Scientist: An aspartate on one of the target's helices is modelled between two positive side chains of our nanobody. The target is a LYR motif-containing protein from seed plants.

Target sequence: MVKGLVWATAEDLARNRPAILSLYRQILRCLNSPKLPLTLAARLAKKGEARAIFLLASEERSLHNIADLMDAGEYTISLLQKGEVP

Starting nanobody: QVQLVESGGGLVQAGGSLKVSCAASGRTSSILRMAWFRQAPGKEREFVSGINSAGFIIYADSVKGRFTISRDNTKNTVSLQMDSLKPEDTAVYYCAAKDKANALKSGIEAFGYWGQGTQVTVSS

Backbone model:
């Protein structure tokens, strides 16, 4: 459920785009780590999943919902850095 | 265990400016997002602005264009520059932090760490 709706304007999205892209790139970088116990096929599938989530987030109009997704992404990065796959 | 300490509140005339700051200490690497909330007498605590570790920023509509949030990663400090202040901005301003333990939670309940608050009073 969305807590308080703050509609994203074009200016809001432009201001925040570098932060969103930086998180996306970090997730992809973590998925390339040889520490992860993934086959090539599983690794590609996880990258596709990450791409799909960020494409869906690009359609989100609630800034609070976008921030919640980024929080989940940051948590996912911490798991990947420990060698865990969500 | 994160501790948050606000500073910079005070009394200012309408149209004036103030800057409030929040210093985080303890396990600051666990912080996902920091935010400012405010509470005026007789009203519910409301979101003002937030910033995450990647620099993603949100402003409430009532402060957009007048308030600027910023973060200094080297000092673990988040600041809120408040310009063009109105009497309606009078409130206790609280710094809050969402950490990784609450990563999948939404809303105000996800903010598990709170400062003591700093009073901002805008006189007409």
């Amino acid at each position: 459920m969305v807590k308080g709706l703050v509609w994203a304007t074009a200016e809001d999205l432009a201001r925040n785009r570098p932060a969103i892209l930086s998180l996306y790139r970090q997730i992809l970088r973590c998925l390339n780590s040889p520490k992860l116990p993934l086959t090539l096929a599983a690794r590609l599938a996880k990258k596709g999943e990450a791409r799909a989530i960020f494409l869906l987030a690009s359609e989100e109009r609630s800034l609070h919902n976008i921030a919640d997704l980024m929080d989940a992404g940051e948590y996912t990065i911490s798991l990947l850095q420990k060698g865990e796959v969500p | 265990q994160v501790q948050l300490v606000e500073s910079g509140g005070g009394l200012v005339q309408a149209g004036g400016s103030l800057k409030v700051s929040c210093a985080a200490s303890g396990r600051t690497s666990s912080i996902l997002r920091m935010a400012w909330f405010r509470q005026a007498p007789g009203k519910e605590r409301e979101f003002v602005s937030g910033i995450n570790s990647a620099g993603f920023i949100i402003y409430a509509d009532s402060v957009k264009g007048r308030f600027t949030i910023s973060r200094d990663n080297t000092k673990n400090t988040v600041s809120l520059q408040m310009d063009s202040l109105k009497p309606e901005d009078t409130a206790v301003y609280y710094c809050a932090a969402k950490d990784k333990a609450n990563a999948l939670k939404s809303g105000i309940e996800a903010f598990g760490y709170w400062g003591q608050g700093t009073q901002v009073t805008v006189s007409s």

How do they fit together?

Colleague: That aspartate is target D71, and both it and nearby D68 form salt bridges with binder R33 and K98. Binder F56, in CDR2, lies against target N16, I20, I66, A67 and M70. Numbering runs sequentially along each chain, without an antibody scheme. All structures and binding outcomes here are computed, not measured. Each variant is compared with the reference, the best design so far.

Scientist: What is the expected effect of G107D in CDR3?

Colleague: No effect on binding is expected. The glycine only grazes target K3, and the aspartate forms a salt bridge with it, apparently to little benefit.

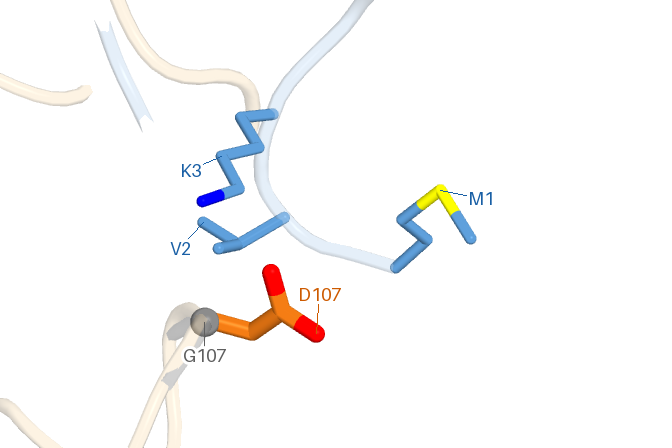
G107D near target M1, V2 and K3, with the old side chain gray, the new one orange and target residues blue. In every panel, a dashed line is a polar contact in that particular model; only those that persist from model to model count as bonds in the text.

Scientist: Does F56Y outperform the reference?

Colleague: Predicted performance is on par. Tyrosine keeps the ring's contacts and adds a hydrogen bond to the backbone of target L63, so the hydroxyl seems merely tolerated.

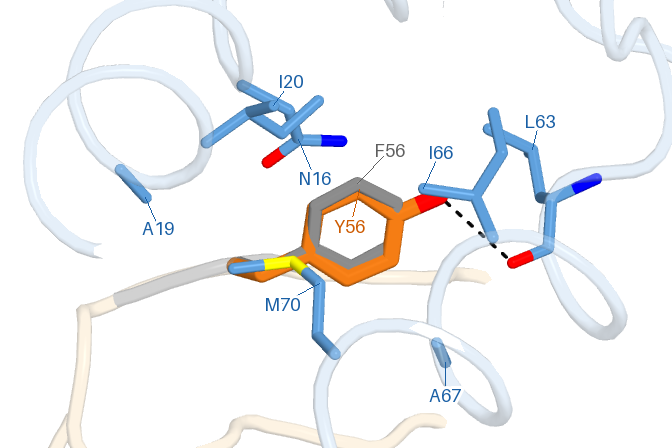
F56Y among target N16, I20, L63, I66, A67 and M70.

Scientist: If I introduce F56M, does binding go down?

Colleague: No, predicted binding holds steady. Methionine trades target I20 for L63, while binder A54 and I57 lose their contacts. A flexible hydrophobic chain can apparently replace the ring.

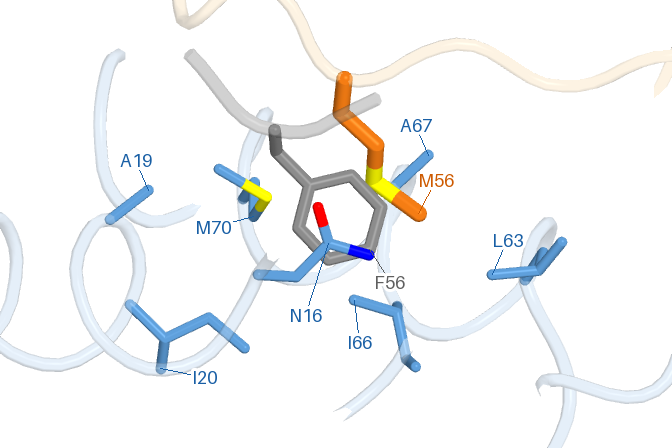
F56M among target N16, I20, L63, I66, A67 and M70.

Scientist: How does I58L/K98R, in CDR2 and CDR3, affect the bound state?

Colleague: The modelled complex is destabilised. Leucine adds target A67 to its contacts with L63 and H64, and arginine keeps both salt bridges. Binder F56 and K100 gain contacts, but A54, L104 and S106 lose theirs. Either mutation could be responsible.

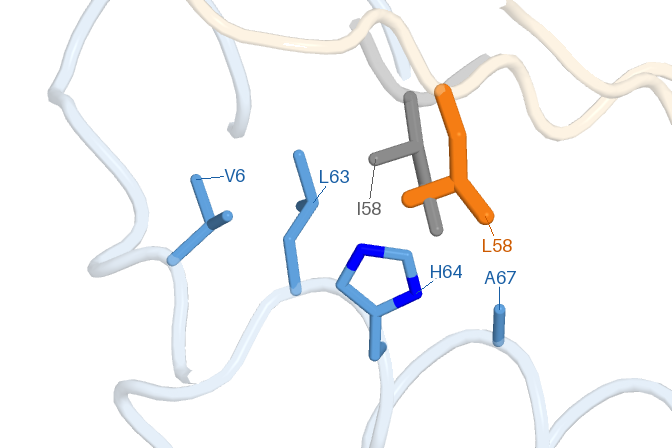
I58L beside target L63, H64 and A67.

Scientist: What should I expect from I58L alone?

Colleague: No change in predicted binding. Leucine makes the same contacts without those losses elsewhere. That implicates K98R, at least in combination, perhaps because bulkier arginine shifts CDR3.

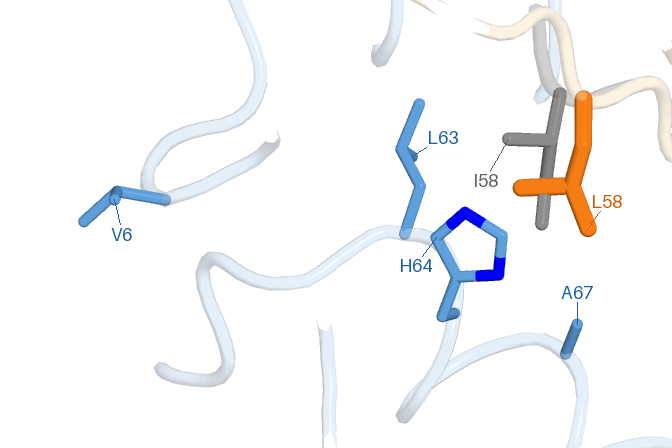
I58L near target V6, L63, H64 and A67.

Scientist: Does L32I/I57T, in CDR1 and CDR2, beat the reference?

Colleague: Yes, it is predicted to bind better and becomes the reference. Binder I57 offered only a backbone hydrogen bond to target N16, whereas threonine bonds to R15 and N16 through both backbone and side chain. Binder I32 keeps target D71 but loses E74, and binder L104 gains target Y75. This variant alone cannot apportion the credit.

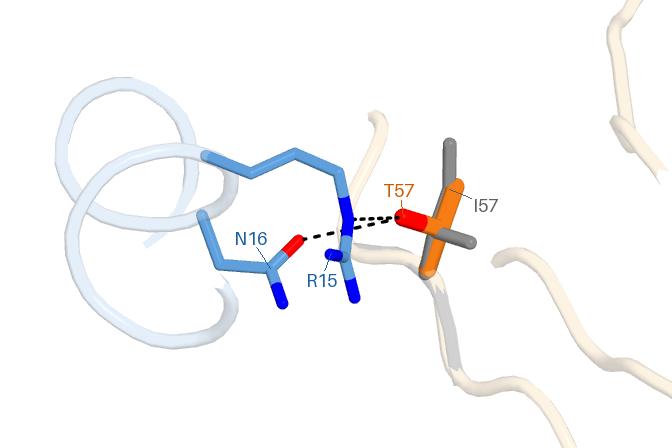
I57T beside target R15 and N16.

Scientist: Does binding drop with S106G in CDR3?

Colleague: No, it holds steady in the prediction. Serine's hydrogen bond to target D68 disappears, suggesting that it is dispensable.

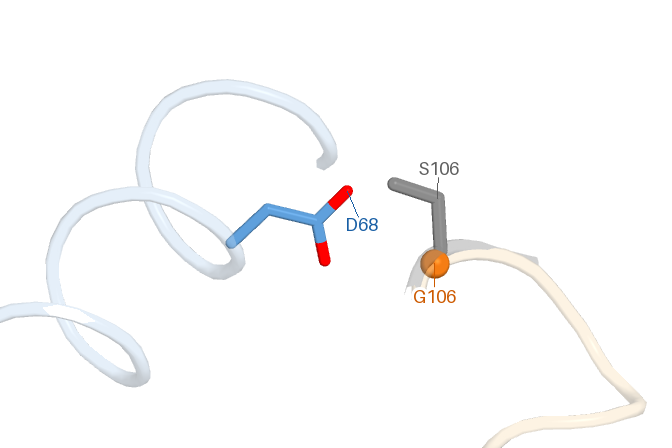
S106G beside target D68.

Scientist: What does reverting with I32L do to the complex?

Colleague: Its computed stability is unaltered. Leucine regains target E74, binder K100 touches target S78, and binder L104 loses target Y75. Since this leaves I57T as the only mutation, threonine probably explains the earlier gain. The reference keeps I32.

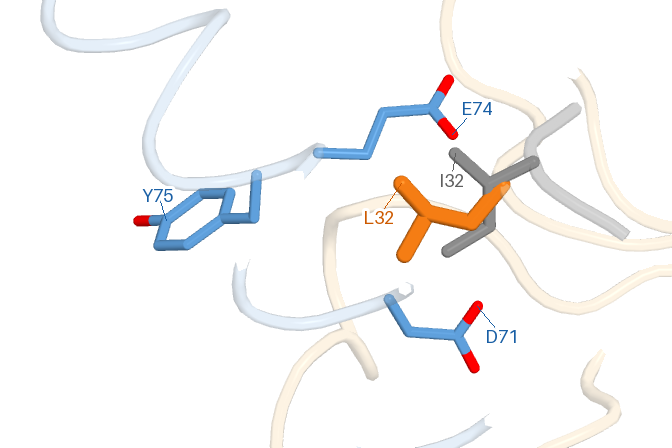
I32L near target D71, E74 and Y75.

Scientist: What is the expected effect of S53G in CDR2?

Colleague: Essentially none is expected. Serine hydrogen bonds to target E74 and glycine makes no lasting contact, so this bond also appears to contribute little.

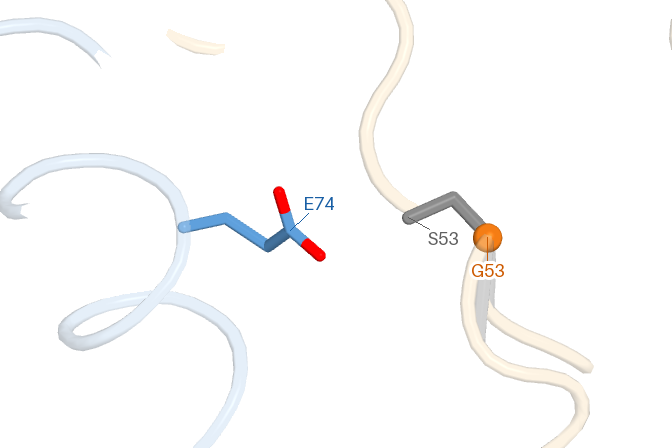
S53G near target E74.

Scientist: Does F56K/S106N improve on the reference?

Colleague: No, predicted binding is far worse. The ring's packing and serine's bond to target D68 give way to a pose too uncertain to interpret. A charge in a largely hydrophobic pocket is a plausible cause, but the mutations aren't separated.

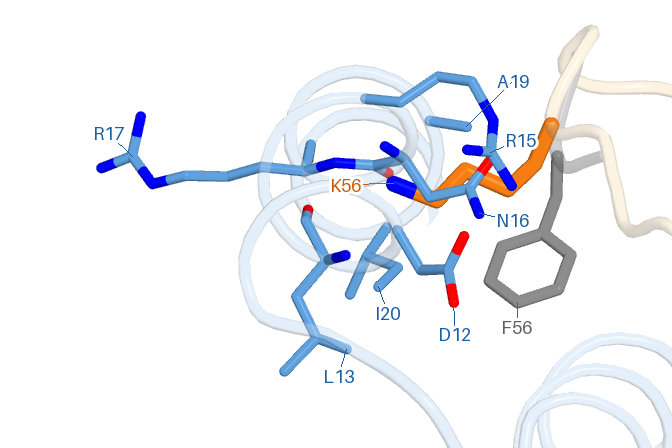
F56K, with the variant laid onto the earlier design's pose, near target R15, N16, A19 and I20.

Scientist: Would I58W lower binding?

Colleague: No, predicted binding stays level. Tryptophan keeps target L63, adds A67 and hydrogen bonds to H64. Binder R33 gains a bond to target A67's backbone, but binder Y59 leaves target R15 and binder K98 loses target D68. The gains and losses may cancel.

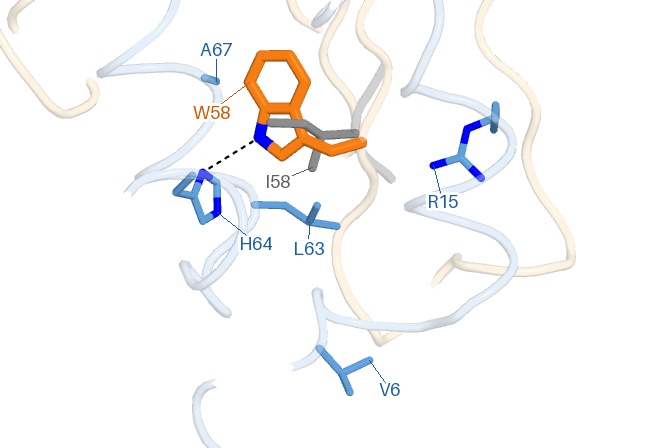
I58W near target R15, L63, H64 and A67.

Scientist: How does T57Q affect the bound state?

Colleague: It is predicted to destabilise it. Of threonine's hydrogen bonds, only the backbone one to target N16 survives, just as with isoleucine. Polarity alone seems insufficient, and a short hydroxyl-bearing side chain probably has the reach that suits target R15 and N16.

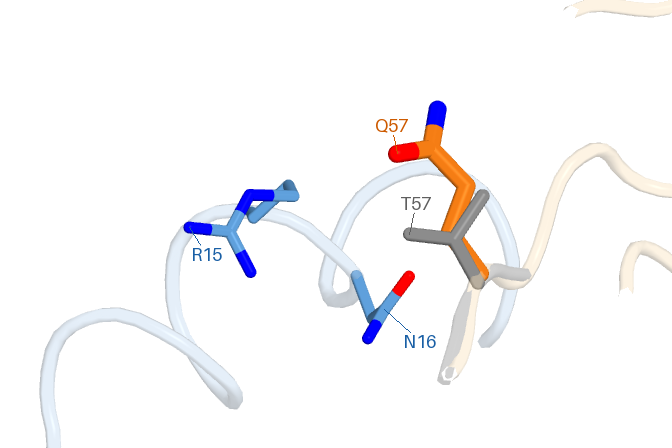
T57Q beside target R15 and N16.

Scientist: What should F56N do to binding?

Colleague: It is expected to diminish binding greatly. Phenylalanine nestles against target I20, L63, I66, A67 and M70, but with asparagine no reliable pose emerges. Since tyrosine and methionine are tolerated, the pocket probably needs a large, mostly nonpolar occupant.

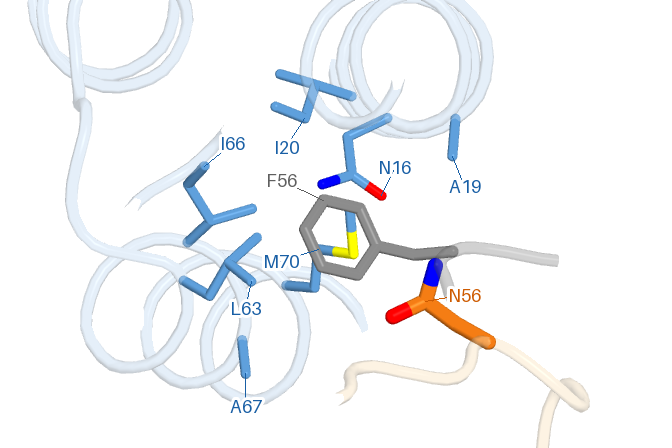
F56N among target N16, I20, L63, I66, A67 and M70.

Scientist: Does K100L in CDR3 outperform the reference?

Colleague: Yes, in the prediction, and it becomes the reference. Lysine has no stable contact here, while leucine rests against target E74 and Y75, and binder I32 also reaches E74. The tyrosine ring and glutamate's carbon stem probably suit a nonpolar partner.

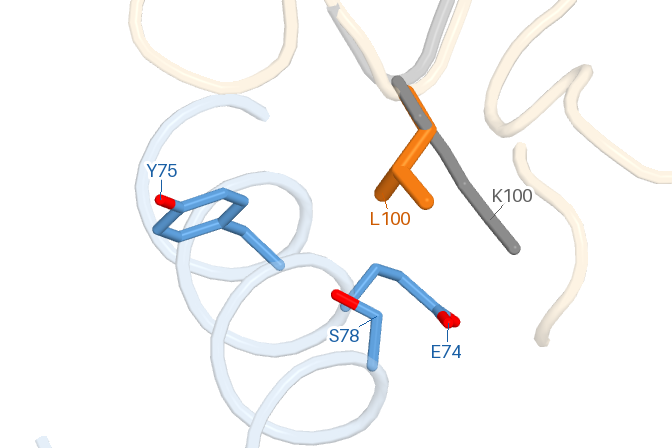
K100L near target E74, Y75 and S78.

Scientist: If I introduce A54Y in CDR2, does binding go down?

Colleague: No, predicted binding goes up, and this mutation is carried forward too. Alanine touches only target A19, whereas tyrosine also reaches S22, L23 and E74. Its ring spans two helices, probably covering surface that a methyl group leaves open.

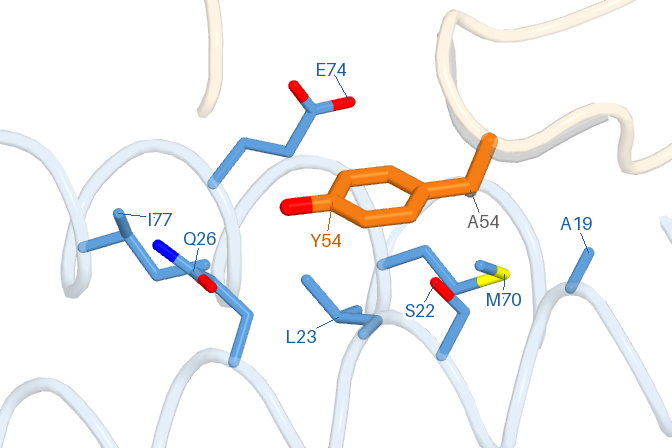
A54Y among target A19, S22, L23 and E74.

Scientist: What is the impact of G55W next door?

Colleague: The modelled bound state is about as stable. Like glycine, tryptophan only brushes target N16 and A19, and binder S53 loses its bond to target E74. The extra bulk seems to find nothing to fill.

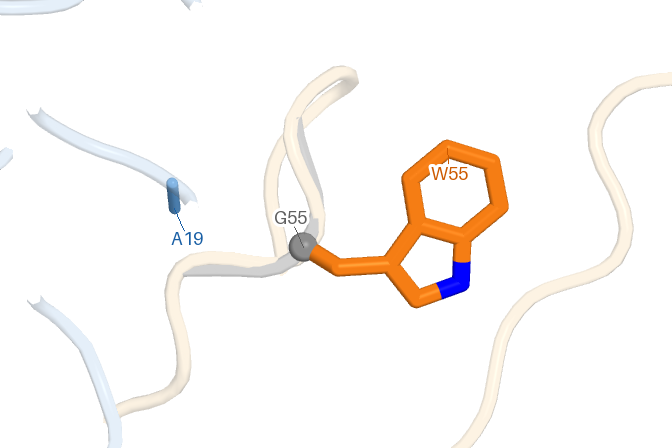
G55W near target A19.

Scientist: What effect is expected from Y59R in CDR2?

Colleague: No appreciable effect is expected. Tyrosine lies against target R15. Arginine forms a salt bridge with target E11 but brings its positive charge close to R15, which may offset the attraction.

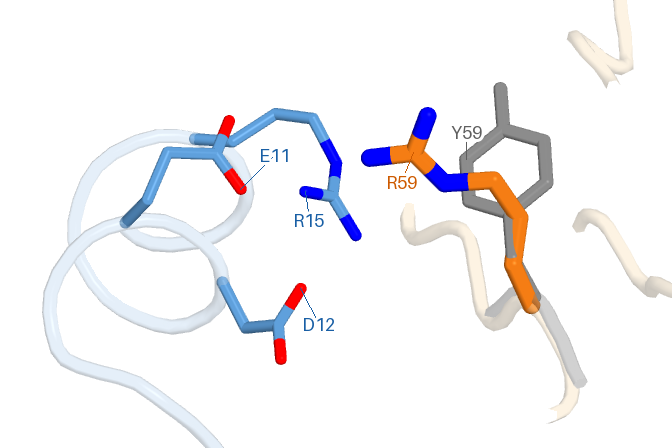
Y59R near target E11, D12 and R15.

Scientist: Does I32L beat the present reference?

Colleague: No, they are predicted to be on par. Both side chains touch target D71 and E74. Binder R33 gains packing against target D71, while binder L100 loses target E74. I32 stays.

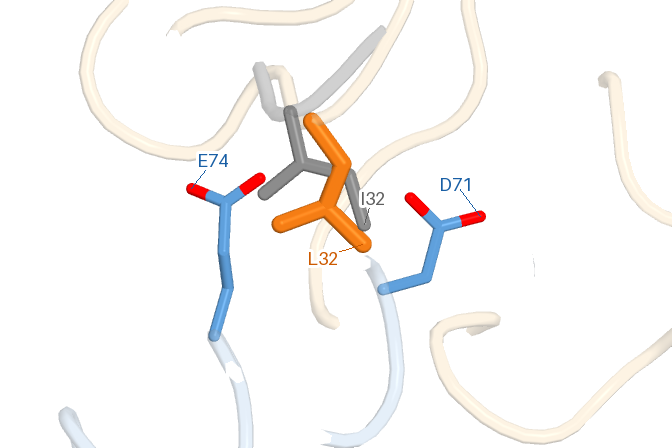
I32L beside target D71 and E74.

Scientist: Which design is best overall?

Colleague: The one carrying L32I/A54Y/I57T/K100L. It is predicted to bind far better than the starting nanobody, with a confidently modelled interface.

Final nanobody: QVQLVESGGGLVQAGGSLKVSCAASGRTSSIIRMAWFRQAPGKEREFVSGINSYGFTIYADSVKGRFTISRDNTKNTVSLQMDSLKPEDTAVYYCAAKDLANALKSGIEAFGYWGQGTQVTVSS

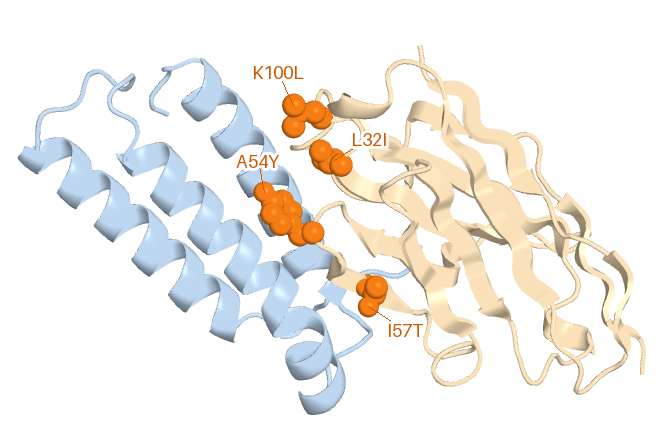
The final complex, with the target pale blue, the binder pale orange and side chains that differ from the start as orange spheres.

Scientist: So what does this target want from a binder?

Colleague: The predictions favor a large hydrophobic side chain at binder position 56, facing target I20, L63, I66, A67 and M70, where phenylalanine, tyrosine and methionine all serve. Around that anchor they favor binder Y54 across target A19, S22, L23 and E74, binder T57 hydrogen bonding to target R15 and N16, and binder L100 against target E74 and Y75.

Binder R33 and K98 pair with target D68 and D71 in the final model, so positive charge looks worth keeping there, though no variant removes it. Binder positions 32 and 58 accept the alternative hydrophobic residues tried, while the added salt bridges at 59 and 107 and the extra bulk at 55 bring no predicted gain.

The predictions argue against a small polar residue at binder position 56 and against glutamine at 57. They also caution against lysine at 56 and arginine at 98, although each appears only alongside another mutation.